Fitting a nanobody to a FeoA-like domain

A binder for this site has to cover a surface where charged and greasy side chains lie close together. Lysines and an aspartate share a few strands and loops with valine, isoleucine and proline. Covering nonpolar groups releases water favorably, but covering a charge is costly unless a partner replaces the water it loses. The target is the ferrous iron transporter FeoA-like domain-containing protein from Fusobacteriota, and the sequence used may be one domain of it.

Target sequence: MACPITFAESNKTLKIVKILGGDRAKSKLLDRGLRVGEYLSMSKGSCRGNIILKTKTSKYAVGFGLASKIIVDEV

Starting nanobody sequence: EVQLVESGGGLVQAGGSLRLSCAASGSILGEYLTRWYRQAPGKQRELVASIYSDGDTNYVDSVKGRFTISRDNAENTLYLQMNSLKPEDTAVYYCWDLSDSDGLLYYWGQGTQVTVSS

Folding the sequences together gives this model.
């Protein structure tokens, strides 16, 4: 089922299907190239409170709060 | 309130075709993710096909090449074109849609019966 990326399985191929939190959250994620339709994988970072997102082109640390707004589907 | 209503099911001979429709009211169908599921007697409900907001699709292996999921945004309707039907495709088919609200809600249709005879 579709779920927040914070509950997704690590190192699986995921697709962003929805972003919660309106324009502010979408703008923050878009600044990093994260938008609906993007394929990525997730892992827990060594830094507490962070999630590591890996896209085709880039790798980012995203805080748990913002990450919880990213709804993904396992492909 | 959101309602999803499936139609197009029926009895068909093996090798035949059917087209299922799912009409939505109270929400925009497929704004995020929408799917077809099926449940055969005595089995768990299984995913059949997904269509994403950008038009990407995904299928369970047993239906690849035979079934096509599609969406008509103007009619607010989801379709499943089922070709080369097999008795193993006999099931109740359900549409499913991720809500357009601020939360993480999803809705099921009531289902439509597909029966494939040999």
């Amino acid at each position: 089922m579709a779920c927040p990326i914070t509950f997704a399985e690590s190192n699986k191929t995921l697709k962003i299907v929805k972003i919660l939190g309106g324009d502010r959250a979408k703008s923050k994620l878009l600044d990093r190239g994260l938008r609906v339709g993007e394929y990525l994988s997730m892992s827990k970072g060594s830094c507490r409170g962070n999630i590591i997102l890996k896209t085709k082109t880039s790798k980012y640390a995203v805080g748990f709060g913002l990450a919880s707004k990213i709804i993904v589907d396992e492909v | 309130e959101v309602q999803l209503v499936e139609s197009g099911g029926g009895l068909v001979q093996a090798g035949g075709s059917l087209r299922l429709s799912c009409a939505a009211s109270g929400s925009i169908l497929g704004e995020y993710l929408t799917r077809w599921y099926r449940q055969a007697p005595g089995k768990q409900r299984e995913l059949v096909a997904s269509i994403y907001s950008d038009g990407d699709t995904n299928y369970v292996d047993s239906v690849k090449g035979r079934f096509t999921i599609s969406r008509d945004n103007a009619e607010n309707t989801l379709y499943l074109q089922m070709n080369s039907l097999k008795p193993e495709d006999t099931a109740v088919y359900y549409c499913w849609d991720l809500s357009d609200s601020d939360g993480l809600l999803y809705y099921w249709g009531q289902g439509t019966q597909v029966t494939v005879s040999s």

Residues are numbered sequentially along each chain, not by an antibody numbering scheme. All structures and effects on binding described here are computed predictions, not measurements.

The nanobody starts with all three of its binding loops on the target. In CDR1, Y32 lies against the target's V17 and K18, while L33 and R35 meet the target's D73. In CDR2, Y52, D54 and D56 gather around the target's K15. CDR3 runs past the target's K18 and reaches its M1 and I71. Each step alters the best design so far, initially this starting sequence, and is compared with it.

If Y52H+S101T is made, the binder is predicted to bind the target far worse. The original Y52 rests against the target's K15, V17 and D73 and hydrogen bonds to that aspartate, while S101 in CDR3 makes a backbone hydrogen bond with the target's K18. The variant has no reliable modelled placement, so its new contacts are unknown. Histidine is shorter than tyrosine and may fail to reach the aspartate, but the two swaps cannot be judged separately.

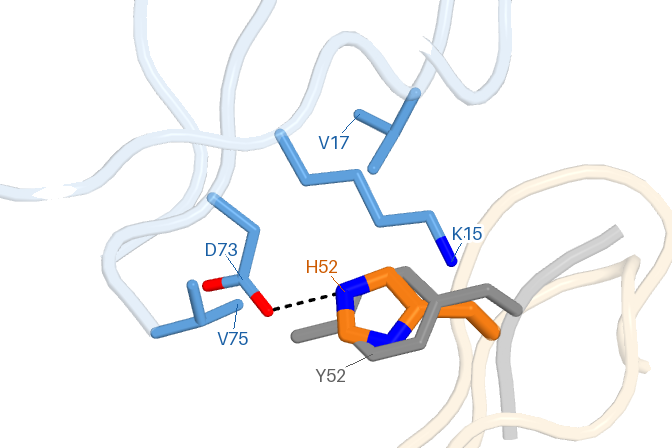
Binder swap Y52H near the target's K15, V17, D73 and V75, with the old side chain gray, the new one orange and target residues blue. These views use one predicted model apiece and draw its polar contacts as dashes; the text follows the consensus of the predictions, so the two can differ.

Y52W in the binder is predicted to weaken binding greatly, and again the complex cannot be modelled with confidence. Tryptophan keeps an aromatic surface, but it is bulkier and has no hydroxyl. This suggests that the position needs the particular shape of tyrosine, whose ring can cover the target's V17 while its tip bonds to the target's D73.

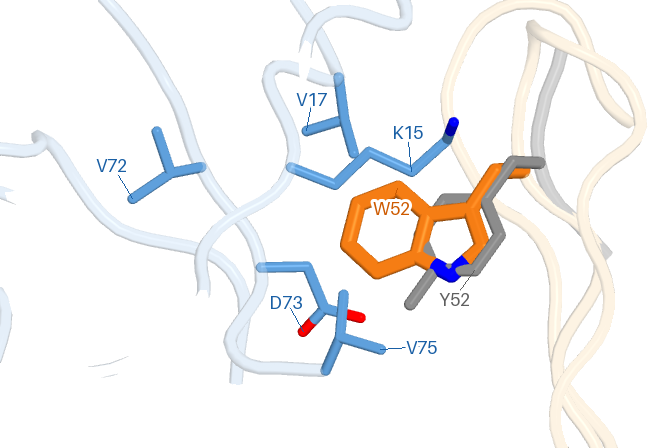
Binder swap Y52W, laid onto the earlier design's pose, with the target's K15, V17, V72, D73 and V75.

Predicted binding with Y32N holds about level. The smaller asparagine in CDR1 gives up the tyrosine's contact with the target's V17 but still touches its K18. Elsewhere, the binder's L98 settles against that lysine, and the binder's D56 stops packing against the target's K15. A ring at position 32 appears dispensable, but with no gain, the tyrosine stays.

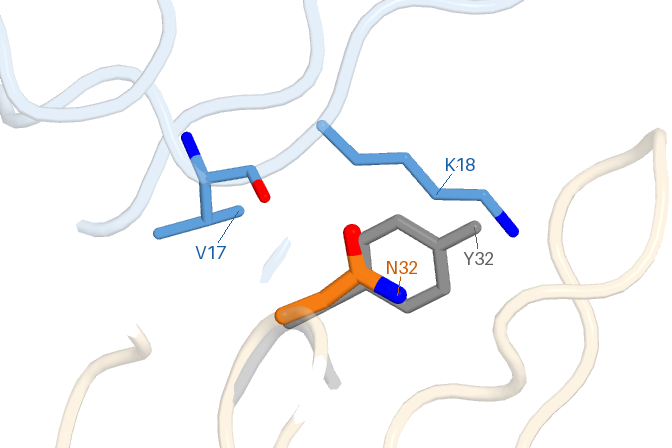
Binder swap Y32N beside the target's V17 and K18.

If R35V is made, the binder is expected to bind much more weakly. The arginine in CDR1 forms a salt bridge with the target's D73, and no trustworthy arrangement emerges without it. Valine is short and uncharged, so it probably leaves the partly covered aspartate without a positive partner.

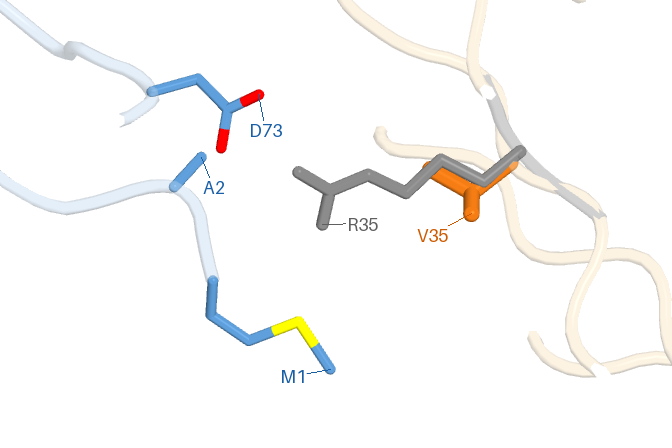
Binder swap R35V, laid onto the earlier design's pose, with the target's M1, A2 and D73.

L104I in the binder leaves predicted binding essentially as it is. Leucine at this CDR3 position leans on the target's I71, and isoleucine keeps that contact while also touching the target's P4. The two side chains are equally large and similarly greasy, and this nonpolar patch seems to accept either shape. The swap is not carried forward.

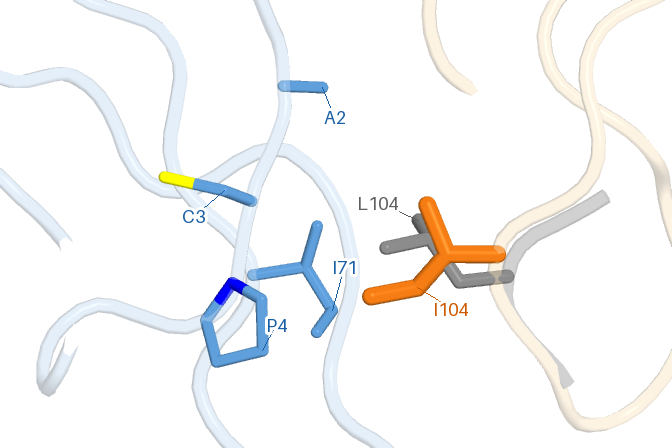
Binder swap L104I beside the target's A2, C3, P4 and I71.

Predicted binding with S53D worsens sharply. The CDR2 serine only grazes the target's V36, and the variant yields no dependable complex, so the contacts explain little. Aspartate may bring a charge too close to a nonpolar surface, or disturb a loop that already carries the binder's acidic D54 and D56.

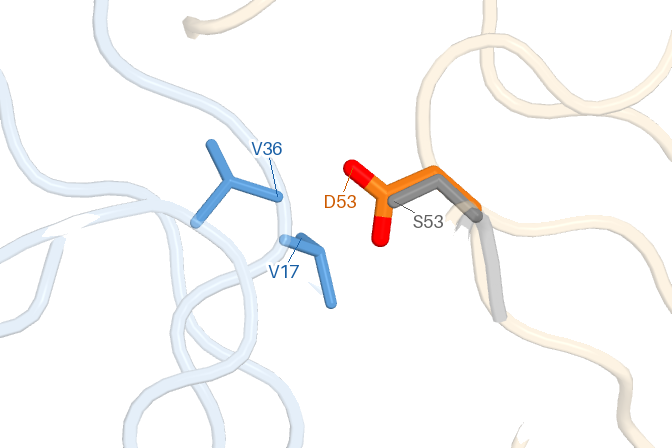
Binder swap S53D, laid onto the earlier design's pose, with the target's V17 and V36.

If D54G is made, the binder is predicted to bind worse. Glycine removes the CDR2 carboxylate that forms a salt bridge with the target's K15, and it may also loosen the loop. The variant's position on the target is uncertain. The binder's D56 pairs with the same lysine in the starting design, but apparently cannot make up for the loss.

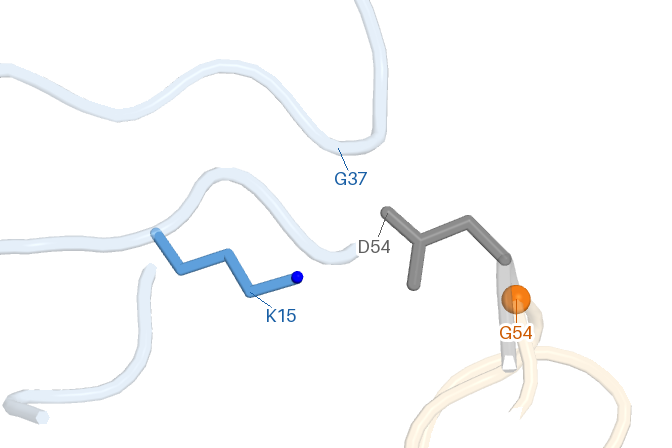
Binder swap D54G near the target's K15 and G37.

Y52L+S53T in the binder is computed to weaken binding severely, leaving no convincing model of the complex. Leucine offers neither the flat ring that lay on the target's K15 and V17 nor a hydrogen bond to its D73. Threonine adds a branch where serine just brushed the target's V36. The result fits a need for tyrosine at 52, though either swap could contribute.

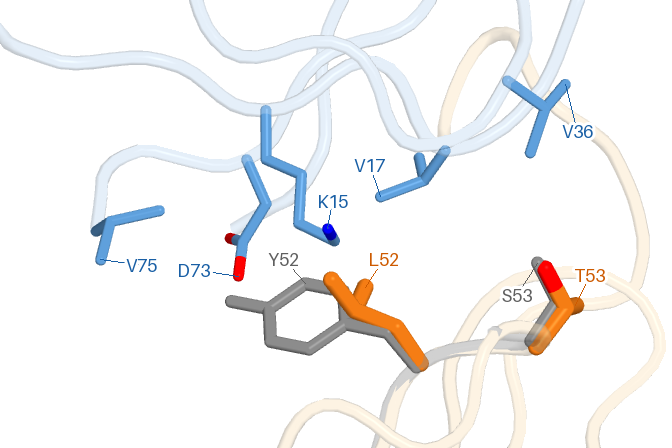
Binder swaps Y52L+S53T, laid onto the earlier design's pose, with the target's K15, V17, V36, D73 and V75.

Predicted binding with R35G falls steeply, and the binder finds no clear placement. Glycine cannot form the salt bridge with the target's D73, and it has no side chain to cause a clash. Taken with the valine result, this points to the loss of arginine itself as the likely problem.

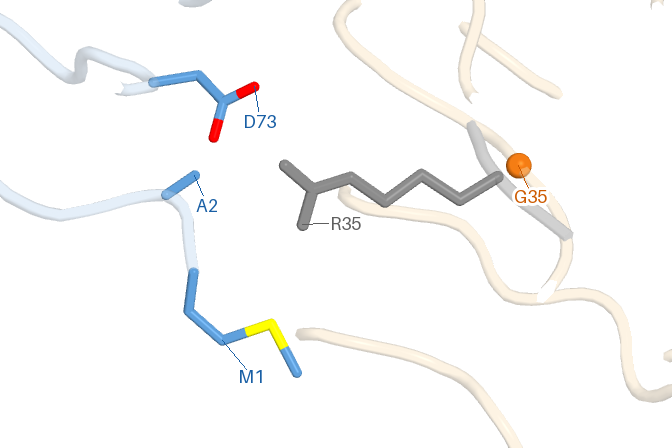
Binder swap R35G, laid onto the earlier design's pose, with the target's M1, A2 and D73.

If R35E is made, the binder is predicted to bind far worse, again without a credible bound structure. Glutamate restores some length and polarity, but it would face the target's D73 with a like charge. Nonpolar, minimal and acidic replacements have all fared badly, which suggests that this position needs a positive charge with enough reach.

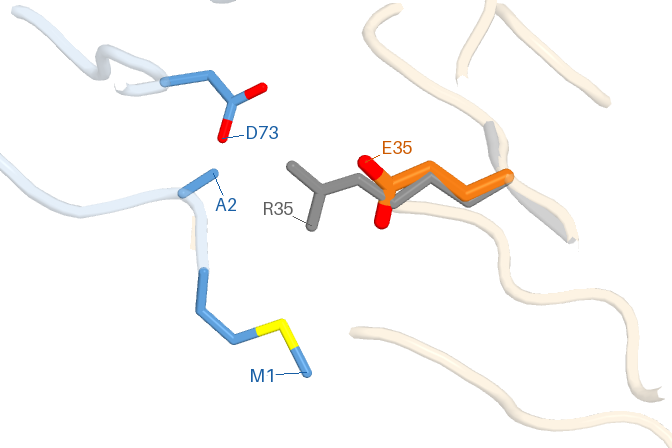
Binder swap R35E, laid onto the earlier design's pose, with the target's M1, A2 and D73.

D100S in the binder is predicted to strengthen binding, and the variant becomes the best design so far. Neither aspartate nor serine at this CDR3 position keeps a steady contact with the target. The binder's L98 gains contact with the target's K18, and its D56 no longer packs on the target's K15. The same shifts accompanied Y32N without benefit, so they do not explain the gain. Removing a charge near the binder's D102 may help the loop take its bound shape.

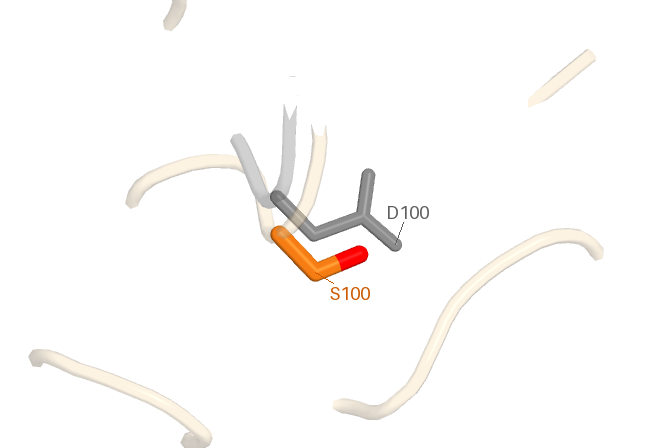
Binder swap D100S, with no target residue close enough to be drawn.

Predicted binding with N58E+D102N worsens greatly. Beforehand, N58 in CDR2 lightly touches the target's V75 and D102 in CDR3 lightly touches its K18; afterward, the complex is too uncertain to read. The pair adds a negative charge near the target's acidic end and removes one near a lysine. Either could be unfavorable, and this step cannot distinguish them.

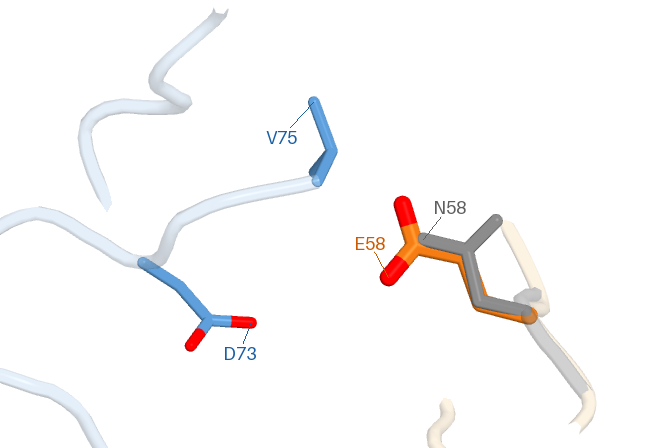
Binder swap N58E, laid onto the earlier design's pose, with the target's D73 and V75.

If Y52W is made in the design that now carries D100S, the binder is again expected to bind far worse. No secure placement replaces the tyrosine's contacts with the target's K15, V17 and D73. The change in CDR3 evidently does not relax what CDR2 requires.

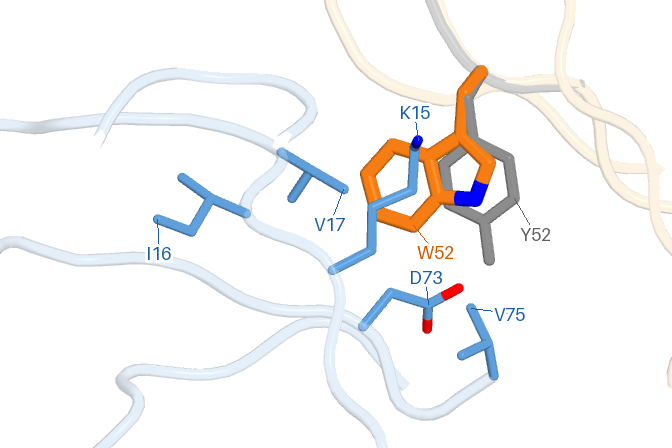
Binder swap Y52W, laid onto the earlier design's pose, with the target's K15, I16, V17, D73 and V75.

G103A in the binder is predicted to strengthen binding, and it joins D100S in the best design so far. Alanine preserves the glycine's backbone hydrogen bond with the target's K18, and the neighboring binder residue D102 gains a hydrogen bond to the backbone of the target's G21. Because alanine allows fewer backbone conformations than glycine, it may steady CDR3 in a shape that supports both interactions.

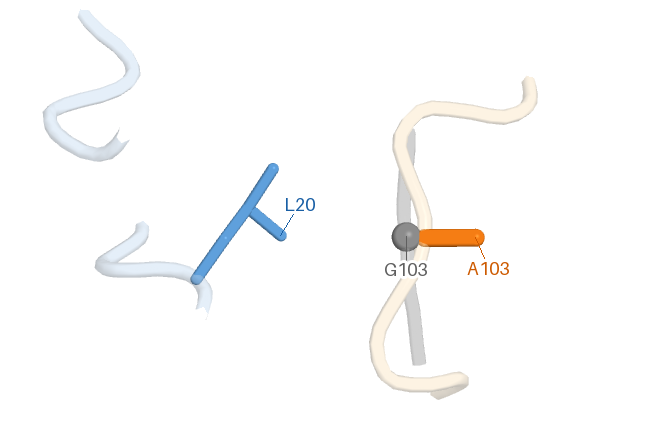
Binder swap G103A beside the target's L20.

Predicted binding with S99Y+L104F worsens, and the pair is set aside. Tyrosine at 99 retains the backbone hydrogen bond with the target's K18. L104 by now touches the target's P4 and I71, and phenylalanine extends that contact to its A2 and C3, while the binder's Y106 loses a hydrogen bond to the backbone of the target's A2. Broader contact does not guarantee a better result, and this step alone cannot say which swap is costly.

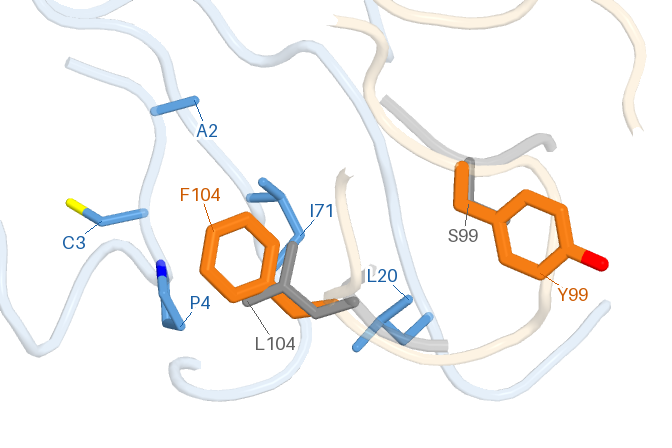
Binder swaps S99Y+L104F with the target's A2, C3, P4, L20 and I71.

If I28T+L104F is made, the binder is predicted to bind better, and both swaps enter the best design so far. Position 28 in CDR1 has no lasting contact with the target as either residue. F104 again spreads over the target's A2, C3, P4 and I71. The gain comes despite lost hydrogen bonds from the binder's D56 to the target's Y39 and from the binder's Y106 to the backbone of the target's A2. Fuller coverage of the nonpolar patch is a plausible cause, but threonine could help indirectly, and neither swap is tested alone.

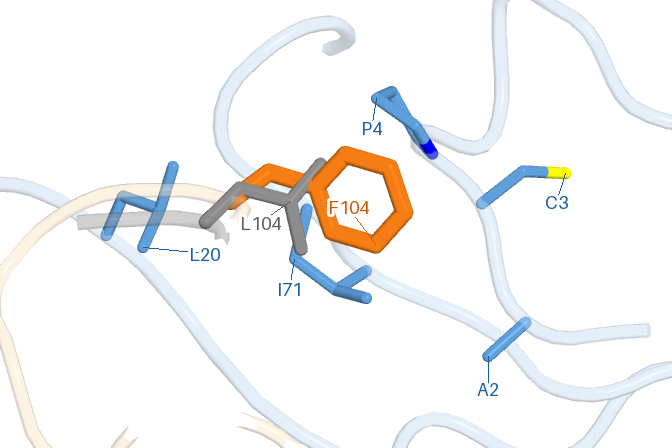
Binder swap L104F beside the target's A2, C3, P4, L20 and I71.

S99Y in the binder is predicted to weaken binding greatly, so serine stays. The backbone hydrogen bond with the target's K18 survives, and the binder's D56 even regains its bond to the target's Y39, so the contacts do not account for the drop. The bulky ring may crowd or strain CDR3. This makes S99Y the likelier liability in its earlier pairing with L104F.

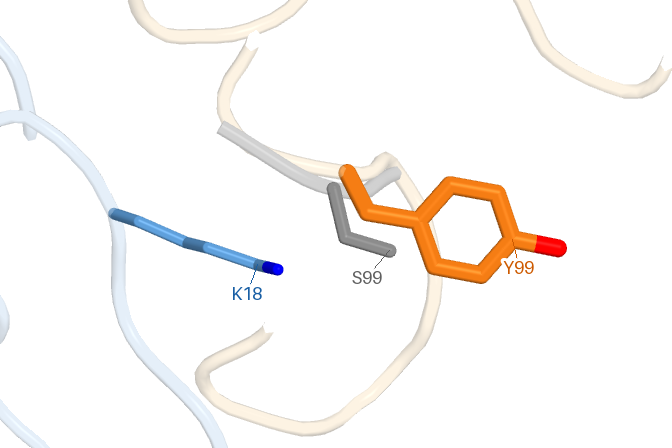
Binder swap S99Y beside the target's K18.

The best design overall carries I28T+D100S+G103A+L104F. It is predicted to bind far better than the starting nanobody, although its modelled interface is only moderately confident.

Final nanobody sequence: EVQLVESGGGLVQAGGSLRLSCAASGSTLGEYLTRWYRQAPGKQRELVASIYSDGDTNYVDSVKGRFTISRDNAENTLYLQMNSLKPEDTAVYYCWDLSSSDAFLYYWGQGTQVTVSS

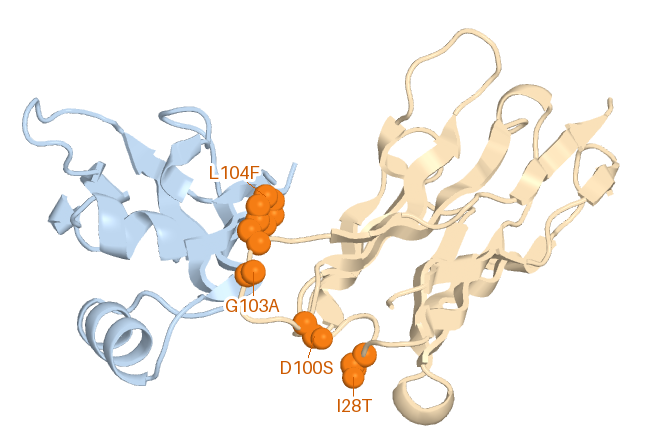
The whole final complex, with the target pale blue, the binder pale orange and the side chains that differ from the start shown as orange spheres.

The predictions favor a binder that answers the target's charges precisely. The target's D73 wants arginine at binder position 35 and tyrosine at 52, whose ring also covers the target's K15 and V17. The target's K15 wants an acidic partner at 54, alongside the binder's D56. Around the target's K18, the binder's S99, S101 and A103 supply backbone hydrogen bonds, and the favored CDR3 has small, neutral residues at 99, 100 and 103, with D102 reaching the backbone of the target's G21. The target's patch of A2, C3, P4 and I71 suits a hydrophobic side chain at 104, with phenylalanine covering the most, while binder position 32 can do without a ring. The predictions argue against replacing the binder's R35 or Y52, stripping the side chain from 54, placing aspartate at 53 or tyrosine at 99, and combining N58E with D102N.